A nanobody against a phosphate-binding protein

The target was the phosphate ABC transporter substrate-binding protein from Thalassomonas, possibly just one domain of it.

Target sequence: MLTNSWSVMAEVAIIAHPSNENSPNKAQLIKIFLKKNKAFGDGSPAKPIYQKSGQDISKEFNAKVLHKSASQLKSYWTKLMFTGNGSAPKEVKGAGEVIELIANNPSFIGYIDASKVTGEVKVIAKF

Starting nanobody, numbered sequentially along the chain: QVQLQESGGGLVQAGGSLRLSCAASGNISGIKFMGWYRQAPGKEREFVASITSRGRTAYADSVKGRFTISRDNAKNTVYLQMNSLKPEDTAVYYCAVGLFDRSTLDNEIRYWGQGTQVTVSS

Here is the predicted structure of the unmutated complex.
């Protein structure tokens, strides 16, 4: 079987707490996930959650949203830490952990495979 | 540059009230939101409340129903009315200002006040 240059594209859902009324556009989401913006548009804190690298959903998020390879993203966090401008974001193993954290803390924002969204969280964007 | 002047902190008994104020001066035309964060000894700075230039408010769960944020647009001043104070509200309270930069779409908190101590005794 030939390799498919259009590999199956998991739809990436950006999720937040149900009470979150902010509507960040893609550029604002990128800045939040790269820790360049630490607040939503209303001034409440925005704390990004990542899934561990190497998973299909992490690769889709990096490509579709951040437009960075895994190595580029690792270099970005290393530079942020060495220049004293922050630390790497929280990483979790899978969608269940992302949902649990977000449902219990309005400051968290994360991504999951859109097929795994539950009623415990609010979808604010899909890619 | 934006300068922030906080006032209104102090010592109060549990169940009491305080009102904090924060006046913004300088280059204030781009302010998108103003608000309050607090930091207790040995803890990370945490969000308390914010208000946007259009009046939309947000509150930390721990203060909802007890604290009220408001803004006087003519004076570029934000107020935090703190009722039913508890010892766990003891912290240094920092005024925070976020700006909107059209060229970068940046709404990051850019300015912090020096902080005002709030101490709630039991």
């Amino acid at each position: 079987m030939l390799t498919n240059s259009w590999s199956v594209m998991a739809e990436v859902a950006i999720i937040a707490h149900p009470s979150n009324e902010n509507s960040p556009n893609k550029a604002q989401l990128i800045k939040i996930f790269l820790k360049k913006n630490k607040a939503f548009g209303d001034g409440s804190p925005a704390k990004p959650i990542y899934q561990k690298s190497g998973q299909d959903i992490s690769k889709e998020f990096n490509a579709k949203v951040l437009h960075k390879s895994a190595s580029q993203l690792k270099s970005y966090w290393t530079k942020l830490m060495f220049t004293g401008n922050g630390s790497a974001p929280k990483e979790v193993k899978g969608a269940g952990e992302v949902i649990e954290l977000i449902a219990n803390n309005p400051s968290f924002i994360g991504y999951i495979d859109a097929s795994k969204v539950t009623g415990e969280v609010k979808v604010i964007a899909k890619f | 540059q934006v300068q922030l002047q906080e006032s209104g902190g102090g010592l109060v008994q549990a169940g009491g009230s305080l009102r904090l104020s924060c006046a913004a001066s300088g280059n204030i035309s781009g302010i998108k939101f103003m608000g309050w964060y607090r930091q207790a000894p040995g803890k990370e700075r945490e969000f308390v409340a914010s208000i946007t230039s259009r009046g939309r408010t947000a509150y930390a769960d721990s203060v909802k129903g007890r604290f009220t944020i408001s803004r006087d647009n003519a004076k570029n001043t934000v107020y935090l009315q703190m009722n039913s104070l508890k010892p766990e509200d003891t912290a240094v309270y920092y005024c925070a200002v976020g700006l909107f930069d059209r060229s970068t779409l940046d709404n990051e908190i850019r300015y912090w006040g020096q902080g005002t101590q709030v101490t709630v005794s039991s």

All structures and changes in binding described here were predicted by computation, and none was measured.

The first variant, Arg56Leu + Leu105Val, had lower predicted affinity than the starting nanobody, which remained the reference, the best design so far. It removed a charge from the binder's CDR2 loop and shortened a side chain in CDR3. Neither design could be placed reliably on the target, so contacts offered no explanation.

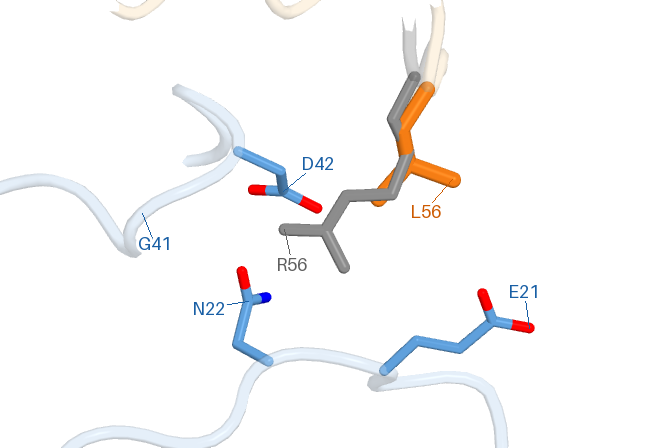
Arg56Leu near target Glu21, Asn22 and Asp42, with the old side chain in gray, the new one in orange and target residues in blue. Each close-up shows one of several predicted models, with close polar atoms joined by dashes; only those that persist from model to model count as bonds in the text.

Ser50Thr + Thr52Arg gave a predicted loss. Both replacements added bulk to CDR2, and one added a positive charge, but the binding position stayed uncertain and the pair was dropped.

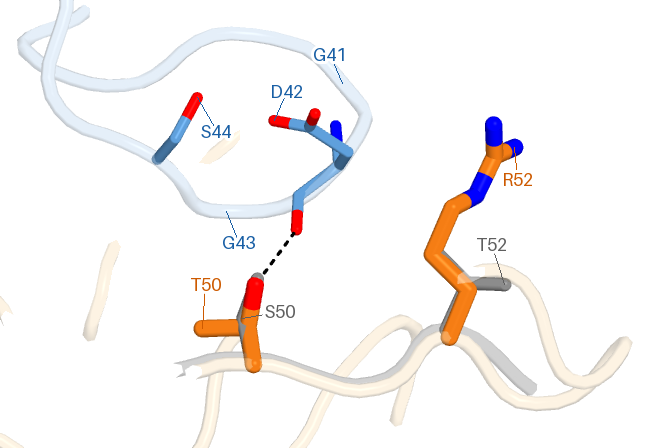
Ser50Thr + Thr52Arg beside target residues Gly41 to Ser44.

With Ser50Gly + Asp106Tyr, predicted binding was weaker. CDR2 lost a hydroxyl and CDR3 traded an acid for an aromatic ring, again without a trustworthy complex to interpret.

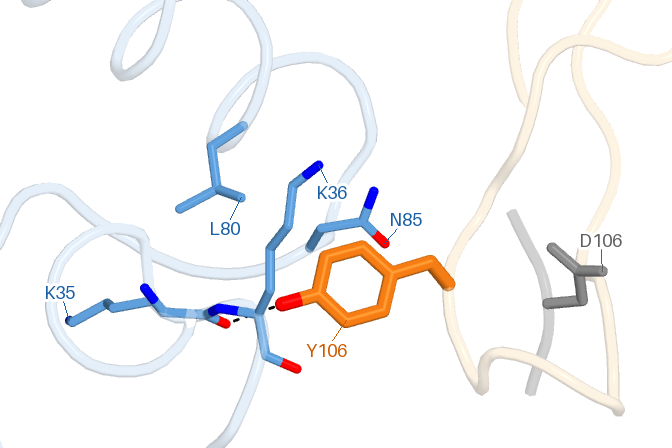
Asp106Tyr near target Lys35, Lys36, Leu80 and Asn85, with the old binder overlaid on the new pose.

Phe33Thr + Ser50Asn was disfavored by the calculation. It took a ring out of CDR1 and put an amide into CDR2. The docking remained unresolved, and the starting design stayed the reference.

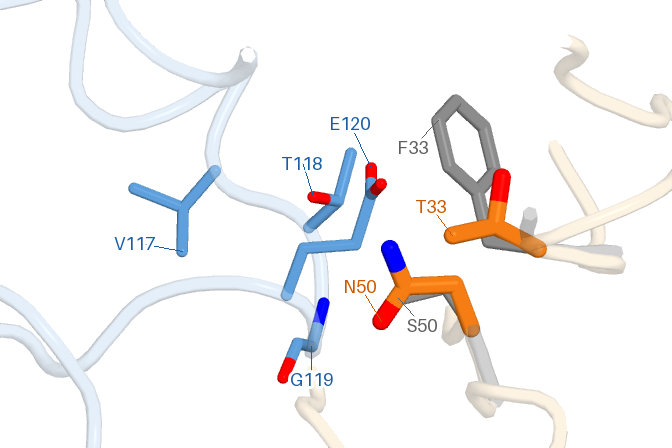
Phe33Thr + Ser50Asn near target Val117 to Glu120, with the old binder overlaid on the new pose.

Phe33Trp + Ala58Arg + Asn107Asp produced a large predicted gain and became the reference. Where no contact had been dependable before, there was now a defined interface. The binder's Trp33 lay against target Asp42 and Gly43, where glycine's lack of a side chain can let a broad ring approach the backbone. Arg58, in CDR2, formed a salt bridge with target Asp42, leaned on and hydrogen-bonded to Ser44, and bonded to the backbone of target Pro106. In CDR3, Asp107 rested against target Lys31 and paired with its charge. Two complementary charges and a larger ring plausibly anchored the nanobody, though their separate contributions were unknown.

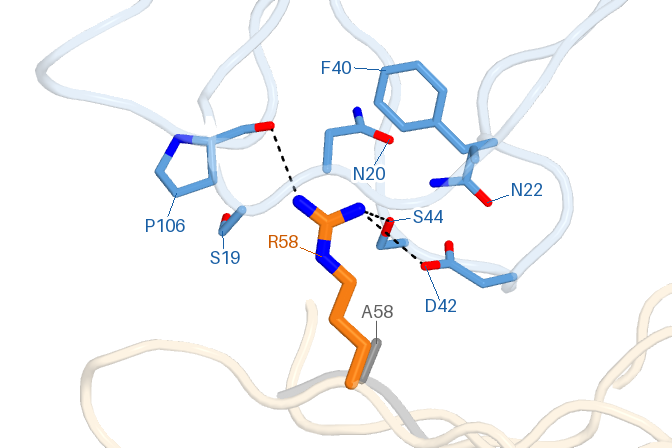
Ala58Arg among target residues including Phe40, Asp42, Ser44 and Pro106.

Lys32Arg + Arg110Lys lowered predicted affinity. Binder position 32, in CDR1, made no lasting contact with either side chain, while position 110, in CDR3, went from grazing target Lys38 to grazing Ala39. Elsewhere, the binder's Asp107 stopped nestling against target Lys31. That may have mattered, but these small changes explained little, and the pair was discarded.

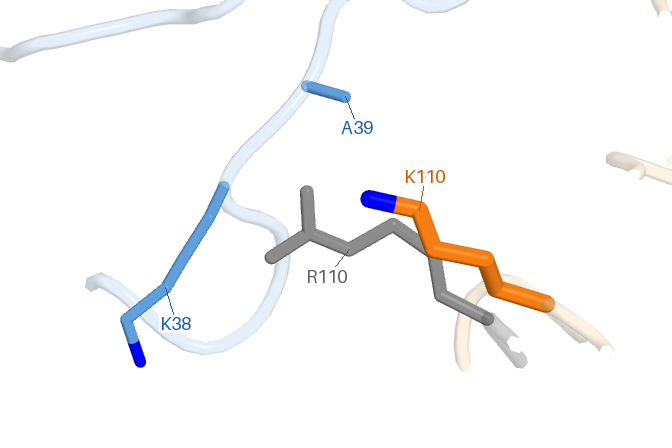
Arg110Lys beside target Lys38 and Ala39.

Predicted binding was much weaker with Arg56Tyr + Glu108Ser. In the reference, binder Arg56 had lain against target Glu21 and hydrogen-bonded to Asn22, and Glu108 had made a backbone hydrogen bond with target Asn37. The variant could no longer be placed reliably. Removing a positive charge beside an acid was one possible cause, though the CDR3 replacement could also have contributed.

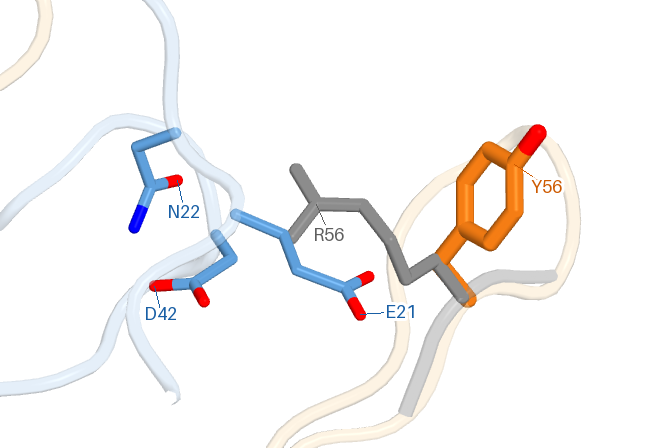
Arg56Tyr near target Glu21, Asn22 and Asp42, with the variant overlaid on the earlier pose.

Trp33Gln + Asp106Asn brought a large predicted loss and left the binding position uncertain. The binder's Trp33 had covered target Asp42 and Gly43, whereas Asp106 had only brushed target Ala27, Lys31 and Asn37. The missing ring seemed the likelier cause, since a flexible glutamine offers no comparable flat surface, but a charge near Lys31 had gone too.

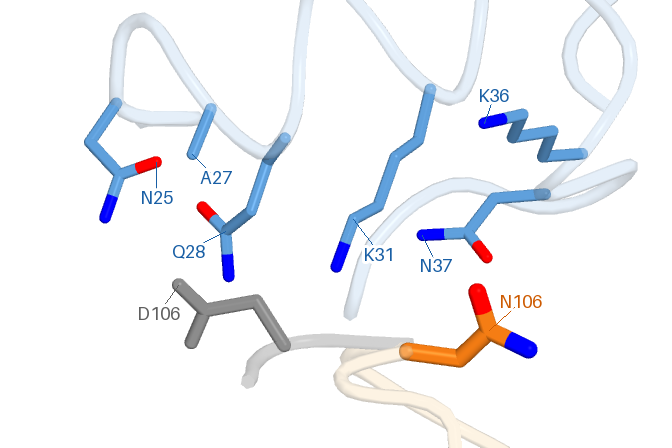
Asp106Asn near target Ala27, Lys31 and Asn37, with the variant overlaid on the earlier pose.

The calculation strongly disfavored Ser50Trp + Thr104Ser, which also lacked a dependable placement. Binder Ser50 had hydrogen-bonded to the backbone of target Asp42, while Thr104 had no persistent partner. Tryptophan was probably too large for a position so close to the target's main chain.

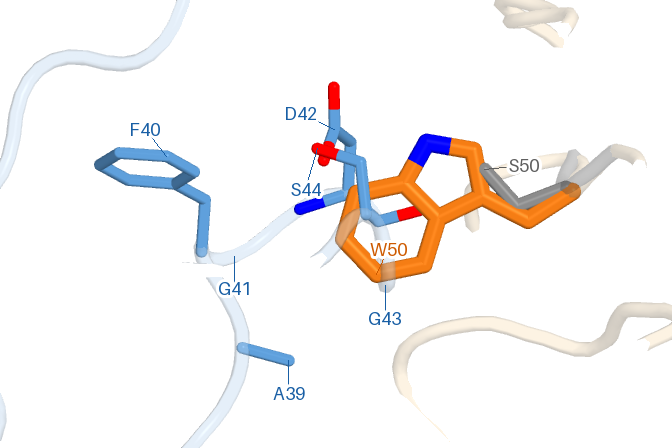
Ser50Trp beside target Ala39 to Ser44, with the variant overlaid on the earlier pose.

Ile109Asn + Arg110Asn raised predicted affinity and became the new reference. In the binder's CDR3, Ile109 had lacked a regular contact and Arg110 had merely skimmed target Lys38. Now Asn109 hydrogen-bonded to target Lys31, while Asn110 sat against Asn37, made a backbone hydrogen bond with it, and bonded to the backbones of Lys38 and Ala39. Neutral amides can both donate and accept hydrogen bonds, which likely suited this lysine-rich stretch. The nanobody also shifted: its Lys32 reached target Gly41 and its Trp33 spread onto Ala39 and Gly41, while its Arg58 let go of target Ser44.

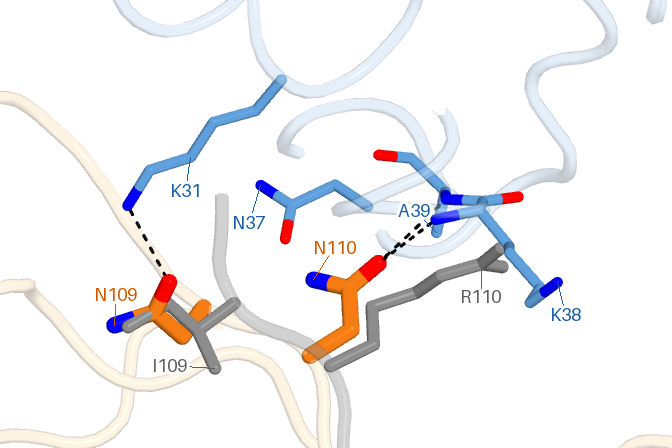
Ile109Asn + Arg110Asn near target Lys31 and Asn37 to Ala39, with the old binder overlaid on the new pose.

Ser50Arg + Arg56Lys + Asp101Glu had far lower predicted affinity, with no clear docking position. All three original binder residues had been engaged: Ser50 with the target's Asp42 backbone and Gly43, Arg56 in a salt bridge with Glu21, and Asp101, in CDR3, in a salt bridge with Lys31. Two replacements preserved charge, which cast suspicion on the bulky arginine at 50, although salt bridges also depend on reach.

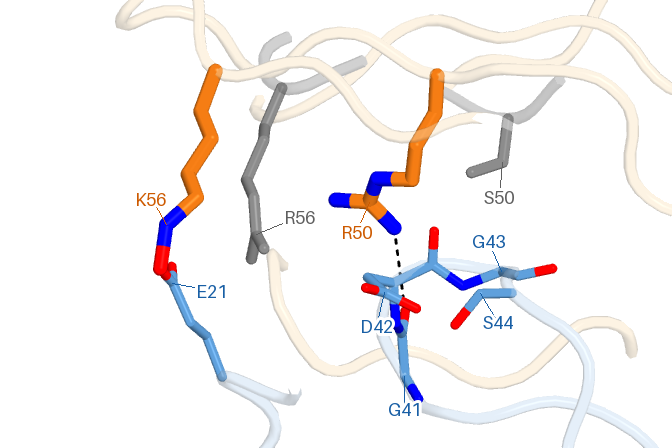
Ser50Arg + Arg56Lys near target Glu21 and Gly41 to Ser44.

For Lys32Glu + Asn110Gln, predicted binding was much stronger, and this variant took over as the reference. Binder Glu32 lay against target Gly41 just as the lysine had. Gln110 kept the bonds to the target's Lys38 and Ala39 backbones, lost the one with Asn37, and now rested on both Asn37 and Ala39.

The rest of CDR3 rearranged. Binder Thr104 gained a backbone hydrogen bond with target Lys31, and Leu105 settled against Ile30 and made a backbone bond with Lys36. In exchange, binder Asp107 lost its salt bridge, and Asp106 and Glu108 lost backbone bonds with target Gln28 and Lys31, respectively. The longer amide may have seated the loop better, and the charge reversal may have suited the lysine-rich site, but the two effects could not be separated.

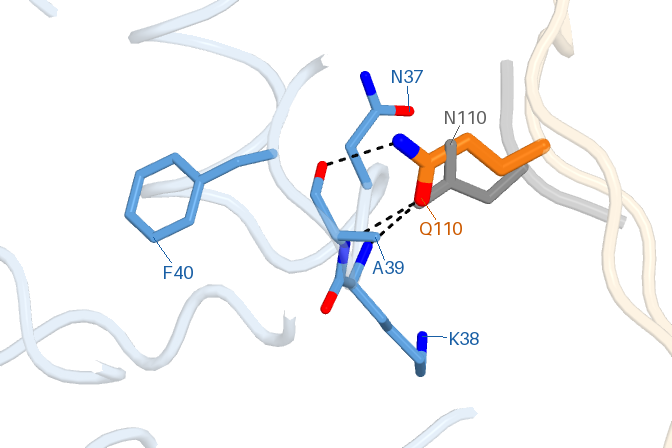
Asn110Gln beside target Asn37 to Phe40.

A large predicted loss followed Arg58Val + Asn109Leu + Gln110Val. Binder Val58 still touched target Asp42 but could not form the salt bridge. Leu109 lost the hydrogen bond that Asn109 had by then made with target Asn37, and Val110 kept none of the glutamine's contacts. Although binder Arg56 moved against Asp42, Trp33 lost its hold on target Ala39, Gly41 and the Phe40 backbone. Hydrophobic side chains apparently could not stand in for this polar network.

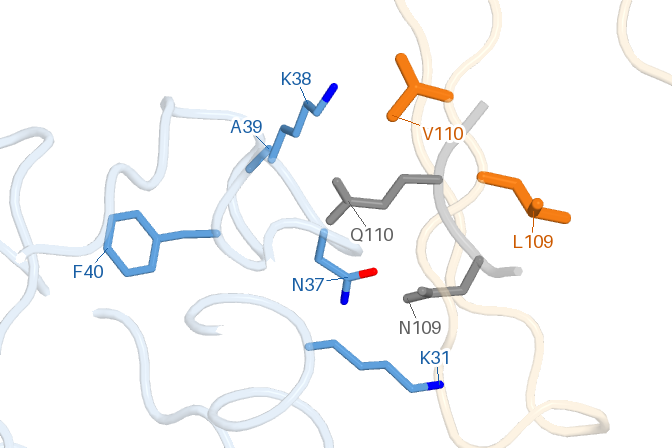
Asn109Leu + Gln110Val near target Lys31 and Asn37 to Phe40.

Ser50Pro + Thr52Glu + Asp101Leu was heavily disfavored by the calculation. Binder Pro50 stayed against target Gly43 but lost the bond to the Asp42 backbone. Glu52 touched Asp42 as the threonine had, now bringing two negative charges together. Leu101 contacted target Ala27, Gln28 and Lys31, without the aspartate's salt bridge.

In the binder's framework, Tyr37 and Phe47 came away from target Pro45 and Ser44, respectively, while Glu44 gained a salt bridge with target Lys47. The backbone bond with target Lys31 passed from binder Thr104 to Leu105. The new contacts seemingly did not offset the repulsion and lost bonds.

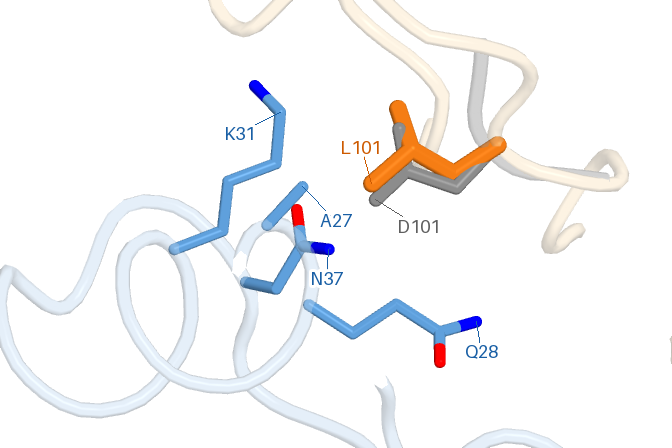
Asp101Leu among target Ala27, Gln28, Lys31 and Asn37.

Thr52Arg + Arg58Asp made predicted binding far weaker, and the complex became uncertain. Both binder positions had contacted target Asp42, the threonine by close fit and the arginine by a salt bridge. An acid at 58 would be expected to repel Asp42, and moving the positive charge to 52 did not compensate.

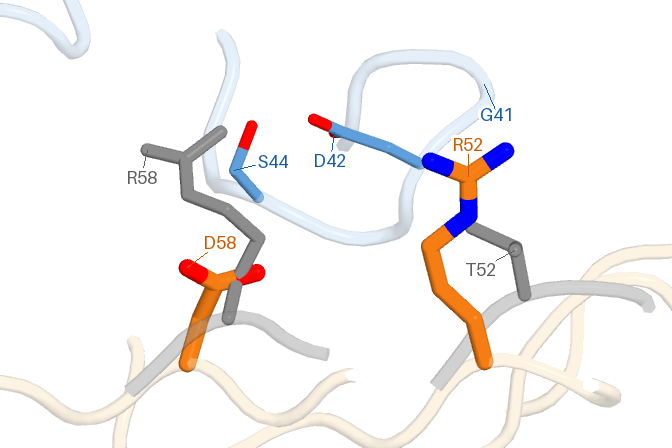
Thr52Arg + Arg58Asp near target Gly41, Asp42 and Ser44.

Ser103Leu + Leu105Val left predicted affinity essentially unchanged, so the reference stood. Binder Leu103 lightly touched target Asn25 and Ala27, where serine had had no stable contact. Val105 lay against target Ala27, Ile30 and Lys36, replacing the leucine's contacts with Ile30 and Lys31 and its backbone bond with Lys36. Binder Asn109 also regained a bond to target Lys31. This looked like an even trade, with either hydrophobic side chain able to cover Ile30.

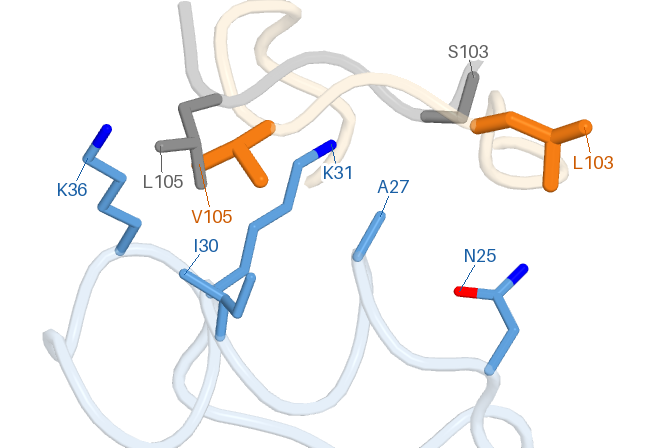
Ser103Leu + Leu105Val near target Asn25, Ala27, Ile30, Lys31 and Lys36.

With Ser50Ile + Arg58Ile + Ser103Ala, predicted affinity was far lower and no reliable arrangement emerged. Binder Ser103 had been free of lasting contacts, but the two isoleucines removed both the hydroxyl that bonded to target Asp42's backbone and the charge that paired with its side chain. That double removal was the likely cause.

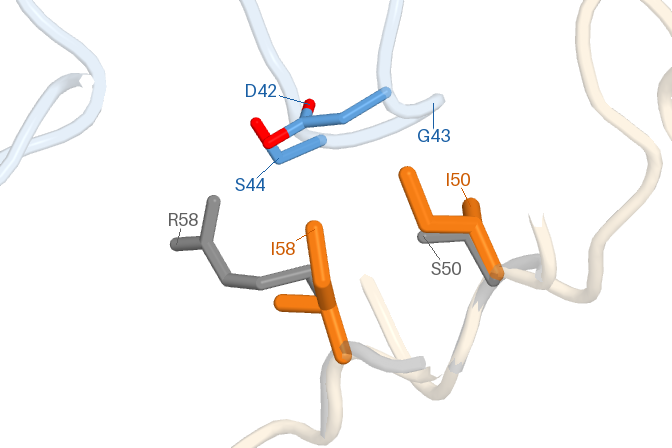
Ser50Ile + Arg58Ile near target Asp42 to Ser44, with the variant overlaid on the earlier pose.

The best design overall was therefore the reference established by Lys32Glu + Asn110Gln. It carried Lys32Glu + Phe33Trp + Ala58Arg + Asn107Asp + Ile109Asn + Arg110Gln relative to the start, with much higher predicted affinity and a confidently modelled interface.

Final sequence: QVQLQESGGGLVQAGGSLRLSCAASGNISGIEWMGWYRQAPGKEREFVASITSRGRTRYADSVKGRFTISRDNAKNTVYLQMNSLKPEDTAVYYCAVGLFDRSTLDDENQYWGQGTQVTVSS

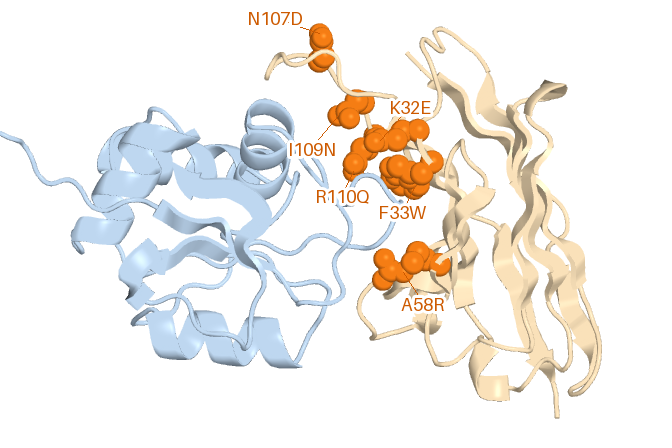
The final complex, with the target in pale blue, the binder in pale orange and side chains differing from the start as orange spheres.

Taken together, the predictions favored a binder that gripped the target's loop from Lys36 to Pro45 and the neighboring helix around Lys31. On the loop, they favored a broad ring at binder position 33, over target Ala39 and Gly41 to Gly43, with Glu32 alongside. Around target Asp42 they favored the binder's small Ser50 for the backbone, neutral Thr52 beside it and Arg58 for the charge, while framework Tyr37 and Phe47 covered target Gly43 to Pro45.

In CDR3, the predictions favored an acid at 101 facing target Lys31, backbone bonds to that lysine from Thr104 and Asp107, leucine or valine at 105 against target Ile30, and neutral amides at 109 and 110 along target Asn37 to Ala39. Since replacements always came in groups, these preferences were inferences. The calculation disfavored variants that replaced binder Ser50, removed the ring at 33, put an acid at 52 or 58, or exchanged the polar side chains at 58, 101, 109 and 110 for hydrophobic ones.